Client: Which surface of my target, a helicase-associated domain-containing protein from Bacillus, does this 70-residue minibinder cover?

Target: MPTKDKPVSKWNTRDFQAYLKAEHERLYGVPYVPMRGWKAEAGMLGSWVGTKRKPGEYGPEVTKRFIDLCFAEYRPNPQYPGISFGWMKTYMGRNLQRAVAEIKAEAAAQQRREQQAEIGDDFY

Starting binder: SFSEDTQSPEGIRANLDEVQRLADAGLLDEAIVALRPLAARNPKFEYYLAQALFERRELRRERRGGRAAR

Consultant: It covers two loops and their neighbouring helices, spanning target Val30 to Trp38 and Tyr80 to Tyr91. Binder helix 1 lies along the first stretch, and helix 3 reaches both. All structures and binding effects here are computed predictions, not experimental measurements.

Client: With the starting binder as the baseline, does F54V make it a weaker binder?

Consultant: Yes, it is predicted to be weaker. Binder Phe54, in helix 3, rests against target Gly86, Trp87, Thr90 and Tyr91. Valine reaches only Trp87, so it is probably too small for this broad patch.

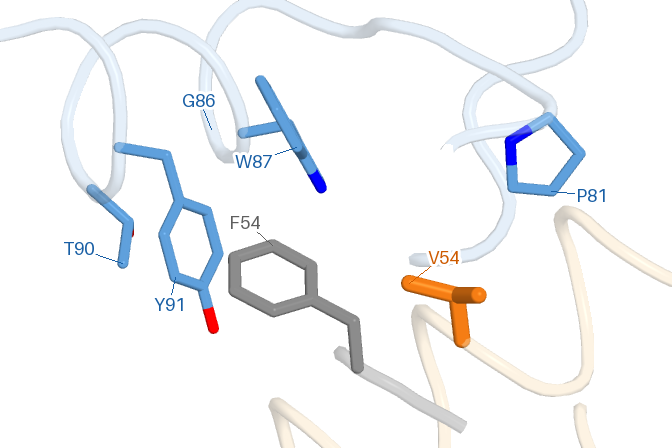
F54V beside target Gly86, Trp87, Thr90 and Tyr91, with the old side chain gray, the new one orange and target residues blue. Only one of the repeated predictions is pictured each time, with dashes for its possible hydrogen bonds; a bond that most other predictions lack is treated as absent in the text.

Client: Does the A50L mutant enhance binding?

Consultant: Yes, it enhances predicted binding and becomes the baseline. Alanine in helix 3 touches only target Tyr80, while leucine also reaches Gln79. Binder Gln51 now touches and hydrogen-bonds to that tyrosine too. The larger hydrophobic side chain apparently fits this loop more closely.

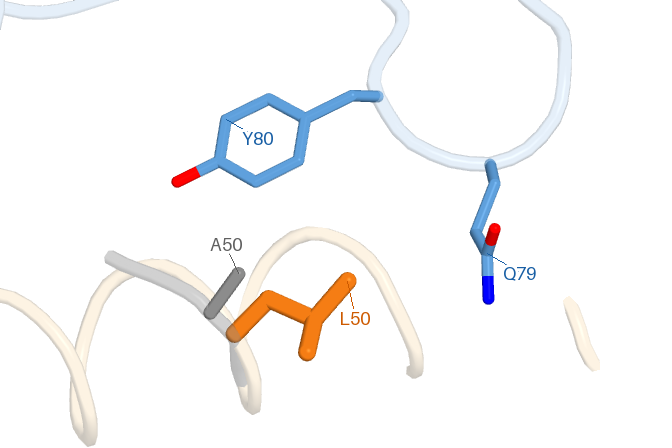
A50L beside target Gln79 and Tyr80.

Client: Is A23G a favourable swap?

Consultant: No, it is modelled as unfavourable. The alanine methyl in helix 1 leans on target Met35, whereas glycine only grazes Met35, Arg36 and Gly37. Lost packing or a more flexible helix could be responsible.

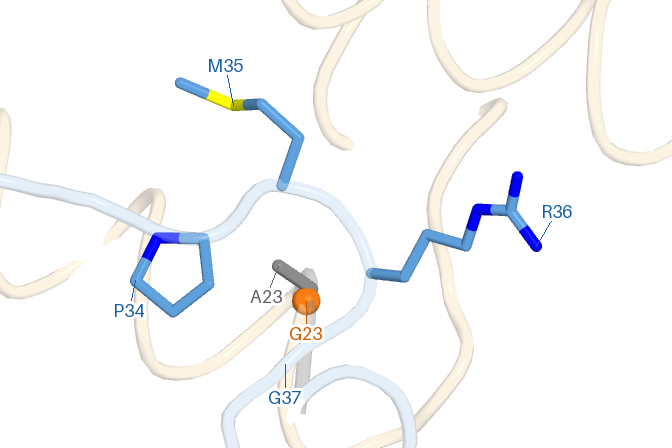
A23G beside target Met35, Arg36 and Gly37.

Client: Label the mutant combining Q20M, L50F and E58Q as gain, loss or neutral.

Consultant: A predicted loss. Binder Met20 covers more of the target's first loop, but Phe50 gives up target Gln79, and binder Gln58 lacks the glutamate's hydrogen bond to target Thr90. Binder Ala23 and Leu28 also leave target Met35. No single swap can be blamed.

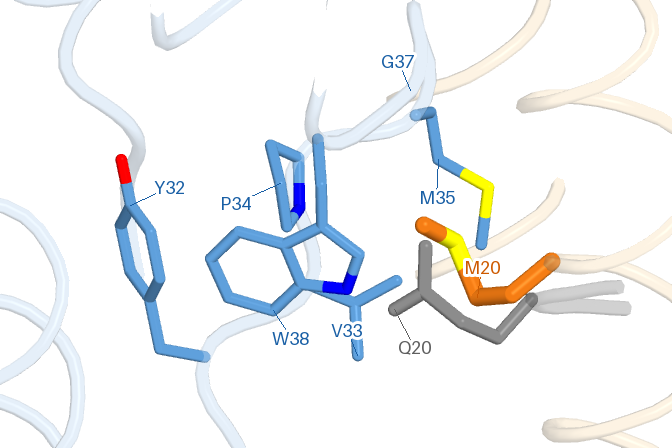
Q20M beside target Val33, Pro34, Gly37 and Trp38.

Client: Assess whether Q51M damages binding.

Consultant: It doesn't; predicted binding is about the same, so the baseline stays. Glutamine in helix 3 hydrogen-bonds to target Tyr80 and Ser84, while methionine nestles against Tyr80, Ile83 and Trp87. Binder Arg57 loses its bond to target Tyr91. Hydrophobic packing seems to offset the lost polar contacts.

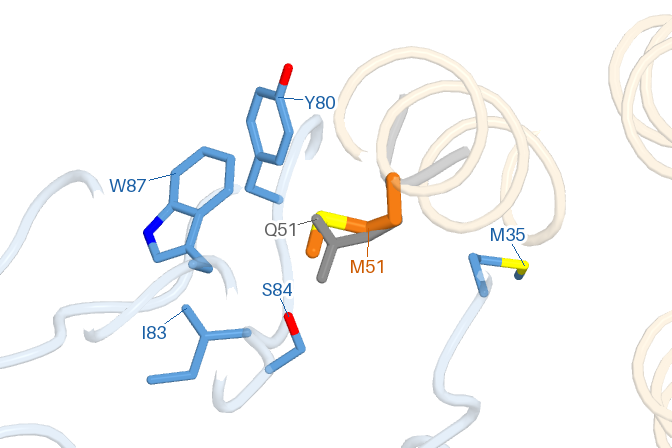
Q51M beside target Tyr80, Ile83, Ser84 and Trp87.

Client: Does D24W weaken the binder?

Consultant: Yes, predicted binding is far weaker. Aspartate in helix 1 hydrogen-bonds to the backbone of target Trp38; tryptophan merely lies against Gly37 and Trp38. Binder Gln51 also loses its bond to target Tyr80. That backbone probably prefers a small hydrogen-bond acceptor.

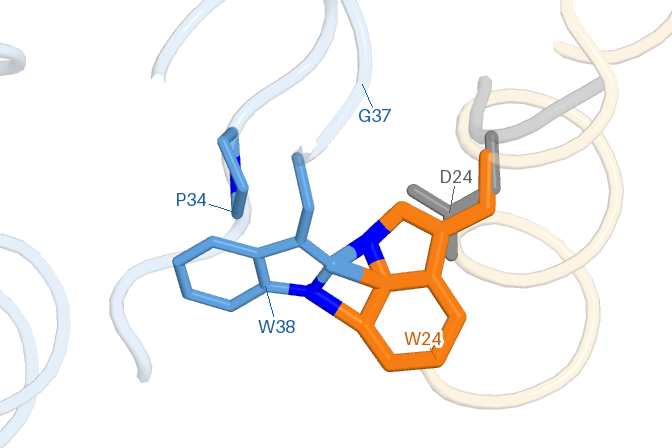
D24W beside target Gly37 and Trp38.

Client: Does the E58D mutant enhance binding?

Consultant: No, it sharply reduces computed binding. The shorter acid in helix 3 bonds to target Tyr91 instead of Thr90. Binder Gln51 leaves target Tyr80, and binder Phe54 leaves target Gly86. Despite new contacts elsewhere, including a salt bridge, helix 3 may sit less well.

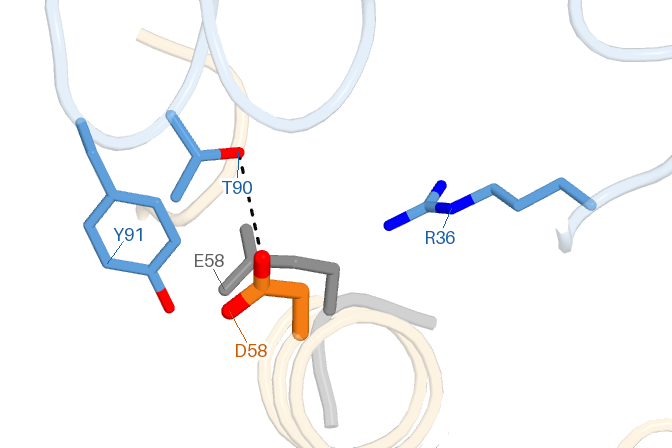
E58D beside target Thr90 and Tyr91.

Client: Are Q20A, A23L and D24N favourable together?

Consultant: No, they are predicted to be highly unfavourable. The original helix 1 residues meet target Pro34, Met35 and the Trp38 backbone. The mutant has no reliable placement, so its contacts cannot explain the result.

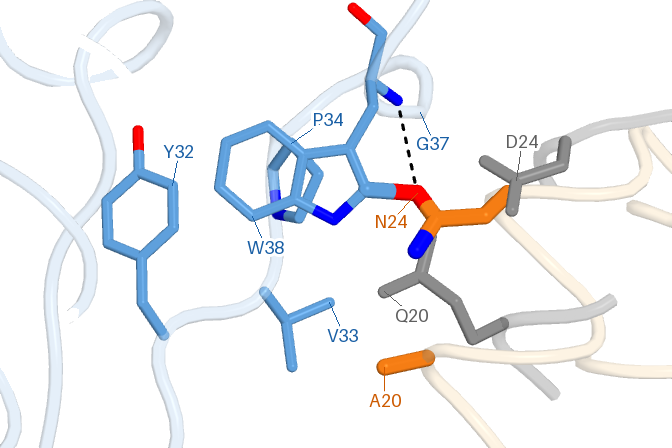
D24N and Q20A beside target Pro34, Gly37 and Trp38.

Client: Is L50R with E55L and E58T a gain, a loss or neutral?

Consultant: A large predicted loss, and how it would dock is uncertain. The swaps remove the leucine against target Gln79 and Tyr80, the acid paired with target Arg36, and the glutamate bonded to target Thr90. Any of these could matter.

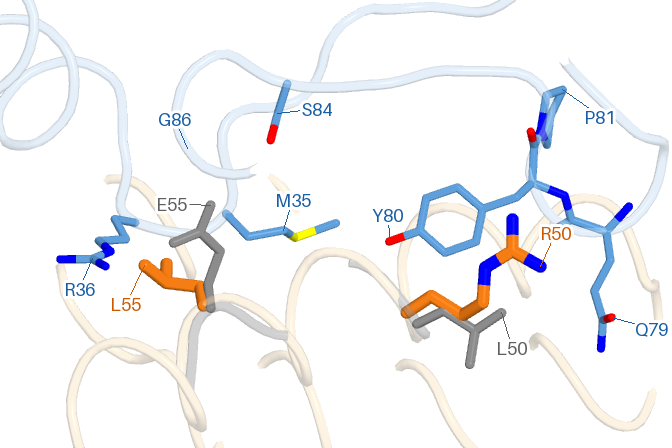
E55L and L50R, laid onto the baseline's pose, beside target Met35, Arg36, Gln79 and Tyr80.

Client: Assess whether combining Q20A, A23G and Q51M damages binding.

Consultant: It doesn't; predicted binding improves, and all three enter the baseline. Binder Ala20 and Gly23 only brush the target, while Met51 lies against target Tyr80, Ile83 and Trp87. Binder Asp24 gains contact with target Gly37, perhaps because smaller neighbours let it approach. Alone, A23G hurts and Q51M is neutral, but Q20A never appears alone, so the credit belongs to the combination.

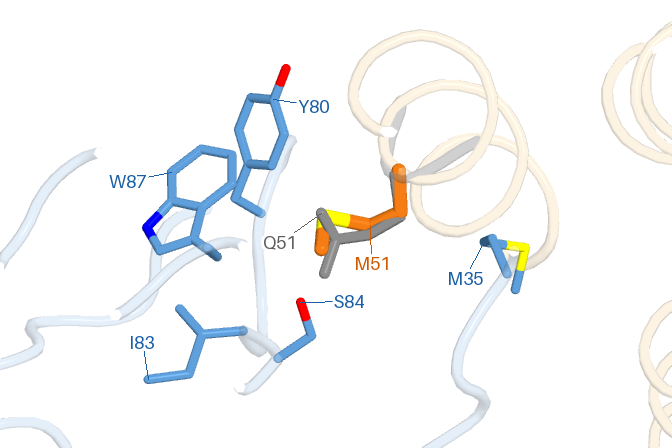
Q51M beside target Tyr80, Ile83 and Trp87.

Client: Do L28V, E46V and F54I together make a weaker binder?

Consultant: Yes, far weaker in the prediction, with no dependable bound arrangement. In the baseline, binder Leu28 touches target Met35, binder Glu46 skims target Gln79, and binder Phe54 covers the patch around target Trp87. Losing that ring plausibly contributes, as F54V suggests, but is not isolated here.

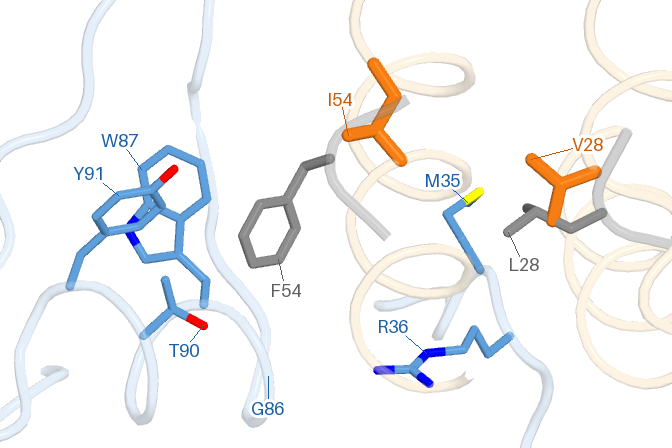
F54I and L28V, laid onto the baseline's pose, beside target Met35, Trp87 and Tyr91.

Client: Does the mutant with A20S, R57K and E58M enhance binding?

Consultant: No, expected binding is essentially unaltered, and the baseline stays. Binder position 20 remains peripheral, while positions 57 and 58 lose their hydrogen bonds to target Tyr91 and Thr90. Those bonds look dispensable here, so losing the latter probably doesn't explain E58D by itself.

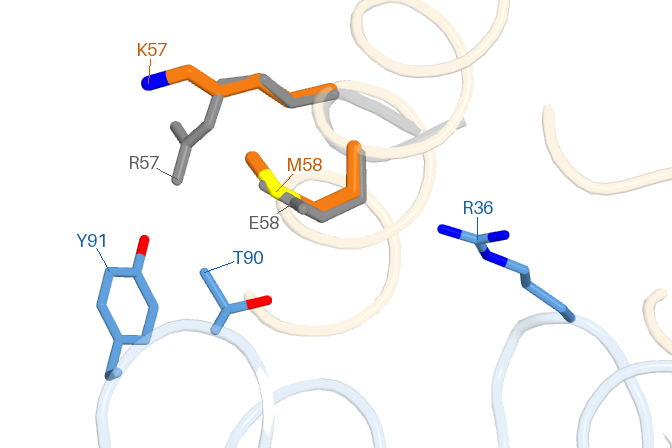
E58M and R57K beside target Arg36, Thr90 and Tyr91.

Client: Is combining A20Q, G23A and L50A favourable?

Consultant: No, it is modelled as strongly unfavourable. Binder Ala23 regains target Met35, but binder Ala50 loses target Gln79, and binder Asp24 leaves target Gly37. Binder Met51 also loses target Tyr80 and Ile83, suggesting that its fit depends on the other swaps.

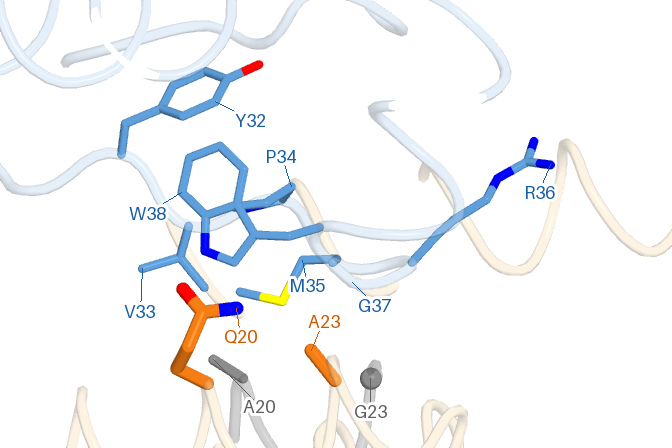
G23A and A20Q beside target Val33, Met35 and Trp38.

Client: Label E46D as gain, loss or neutral.

Consultant: Neutral in the prediction, so it is not kept. Glutamate in helix 3 hardly reaches target Gln79, and aspartate makes no lasting contact, so there seems little to lose.

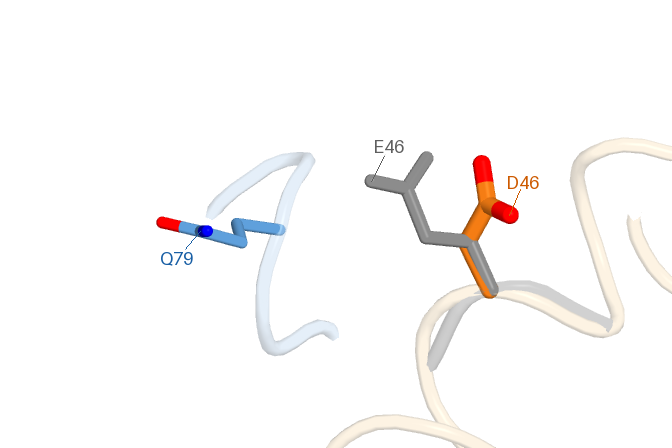
E46D beside target Gln79.

Client: Assess whether P37A damages binding.

Consultant: It doesn't; computed binding improves, and the swap joins the baseline. Neither residue at this helix 2 position holds contact with the target, and binder Leu28 loses target Met35, so contacts don't explain the gain. Replacing proline may steady the helix.

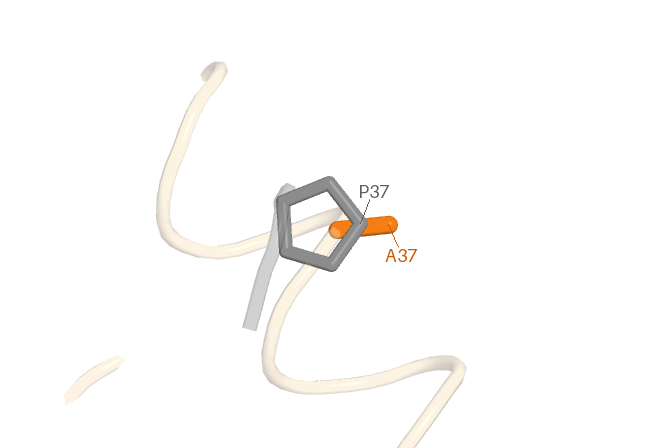
P37A, with no target residue close enough to draw.

Client: Does L35Y weaken the binder?

Consultant: Yes, predicted binding is much weaker. Leucine in helix 2 grazes target Met35, and tyrosine grazes Val33 instead. Binder Val19 and Tyr48 both lose target Met35, while binder Met51 shifts onto it from target Ile83. The bulky ring may displace its neighbours.

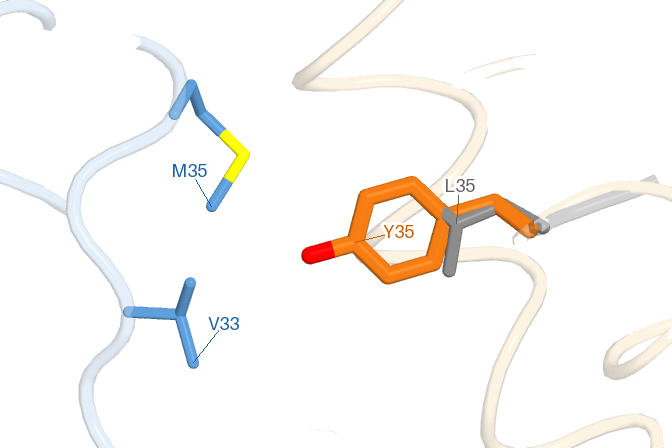
L35Y beside target Val33 and Met35.

Client: Does the M51Y mutant enhance binding?

Consultant: No, it reduces modelled binding. Tyrosine touches target Met35 and hydrogen-bonds to Ser84, but abandons Tyr80, Ile83 and Trp87. Binder Tyr48 also loses target Val33. Flexible methionine or glutamine seems to suit this space better than a rigid ring.

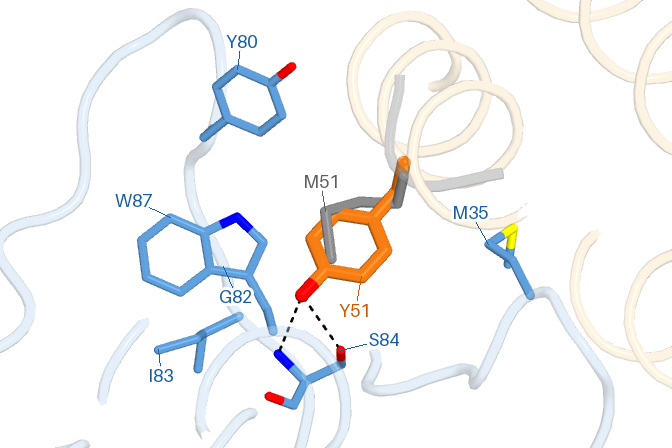
M51Y beside target Met35, Tyr80, Ile83, Ser84 and Trp87.

Client: Are Y47W, L50V and A52V favourable together?

Consultant: No, they are predicted to be very unfavourable. In helix 3, tryptophan adds contact with target His24 but loses tyrosine's hydrogen bonds to the target backbone at Gly82 and Ile83. Binder Val50 misses target Gln79, while binder Val52 keeps target Met35. Binder Met51 loses target Tyr80 and Ile83. Together, the swaps probably loosen the hold on that loop.

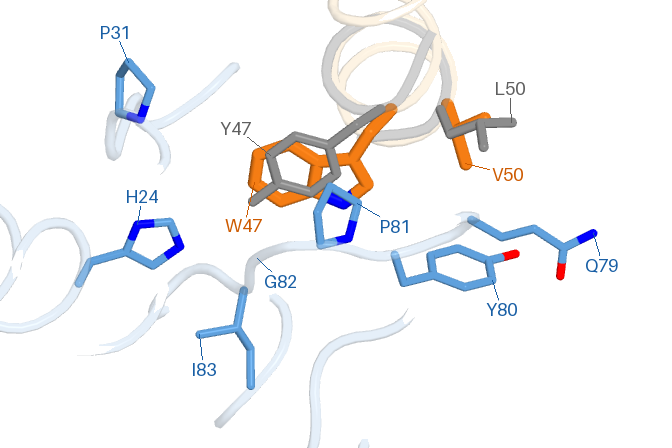
Y47W and L50V beside target His24, Gln79, Tyr80, Gly82 and Ile83.

Client: Which design is best overall?

Consultant: The one carrying Q20A, A23G, P37A, A50L and Q51M. It is predicted to bind far better than the start, with a confidently modelled interface.

Final binder: SFSEDTQSPEGIRANLDEVARLGDAGLLDEAIVALRALAARNPKFEYYLLMALFERRELRRERRGGRAAR

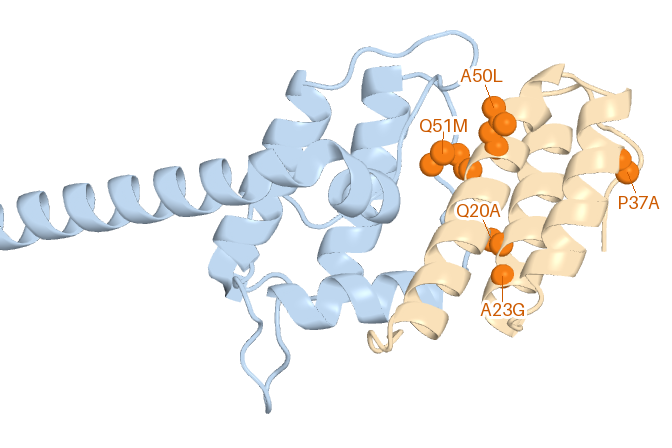
The final complex, with the target pale blue, the binder pale orange and side chains that differ from the start as orange spheres.

Client: What does this target want from a binder?

Consultant: The predictions favour close packing from helix 3 across target Gln79 to Tyr91. On the binder, that means leucine at 50, a flexible chain such as methionine at 51, an aromatic ring at 54, and probably tyrosine at 47 for its bonds to the target backbone.

At the other loop, they favour binder Asp24 against the backbone of target Trp38, with small residues at binder 20 and 23 when combined with Met51. Binder Val19, Tyr48 and Ala52 surround target Met35, while binder Glu55 and Glu62 pair with target Arg36. Away from the interface, alanine is preferred to proline at binder 37.

The predictions argue against bulky aromatics at binder 24, 35 and 51, valine at 54, aspartate at 58, and glycine at 23 on its own.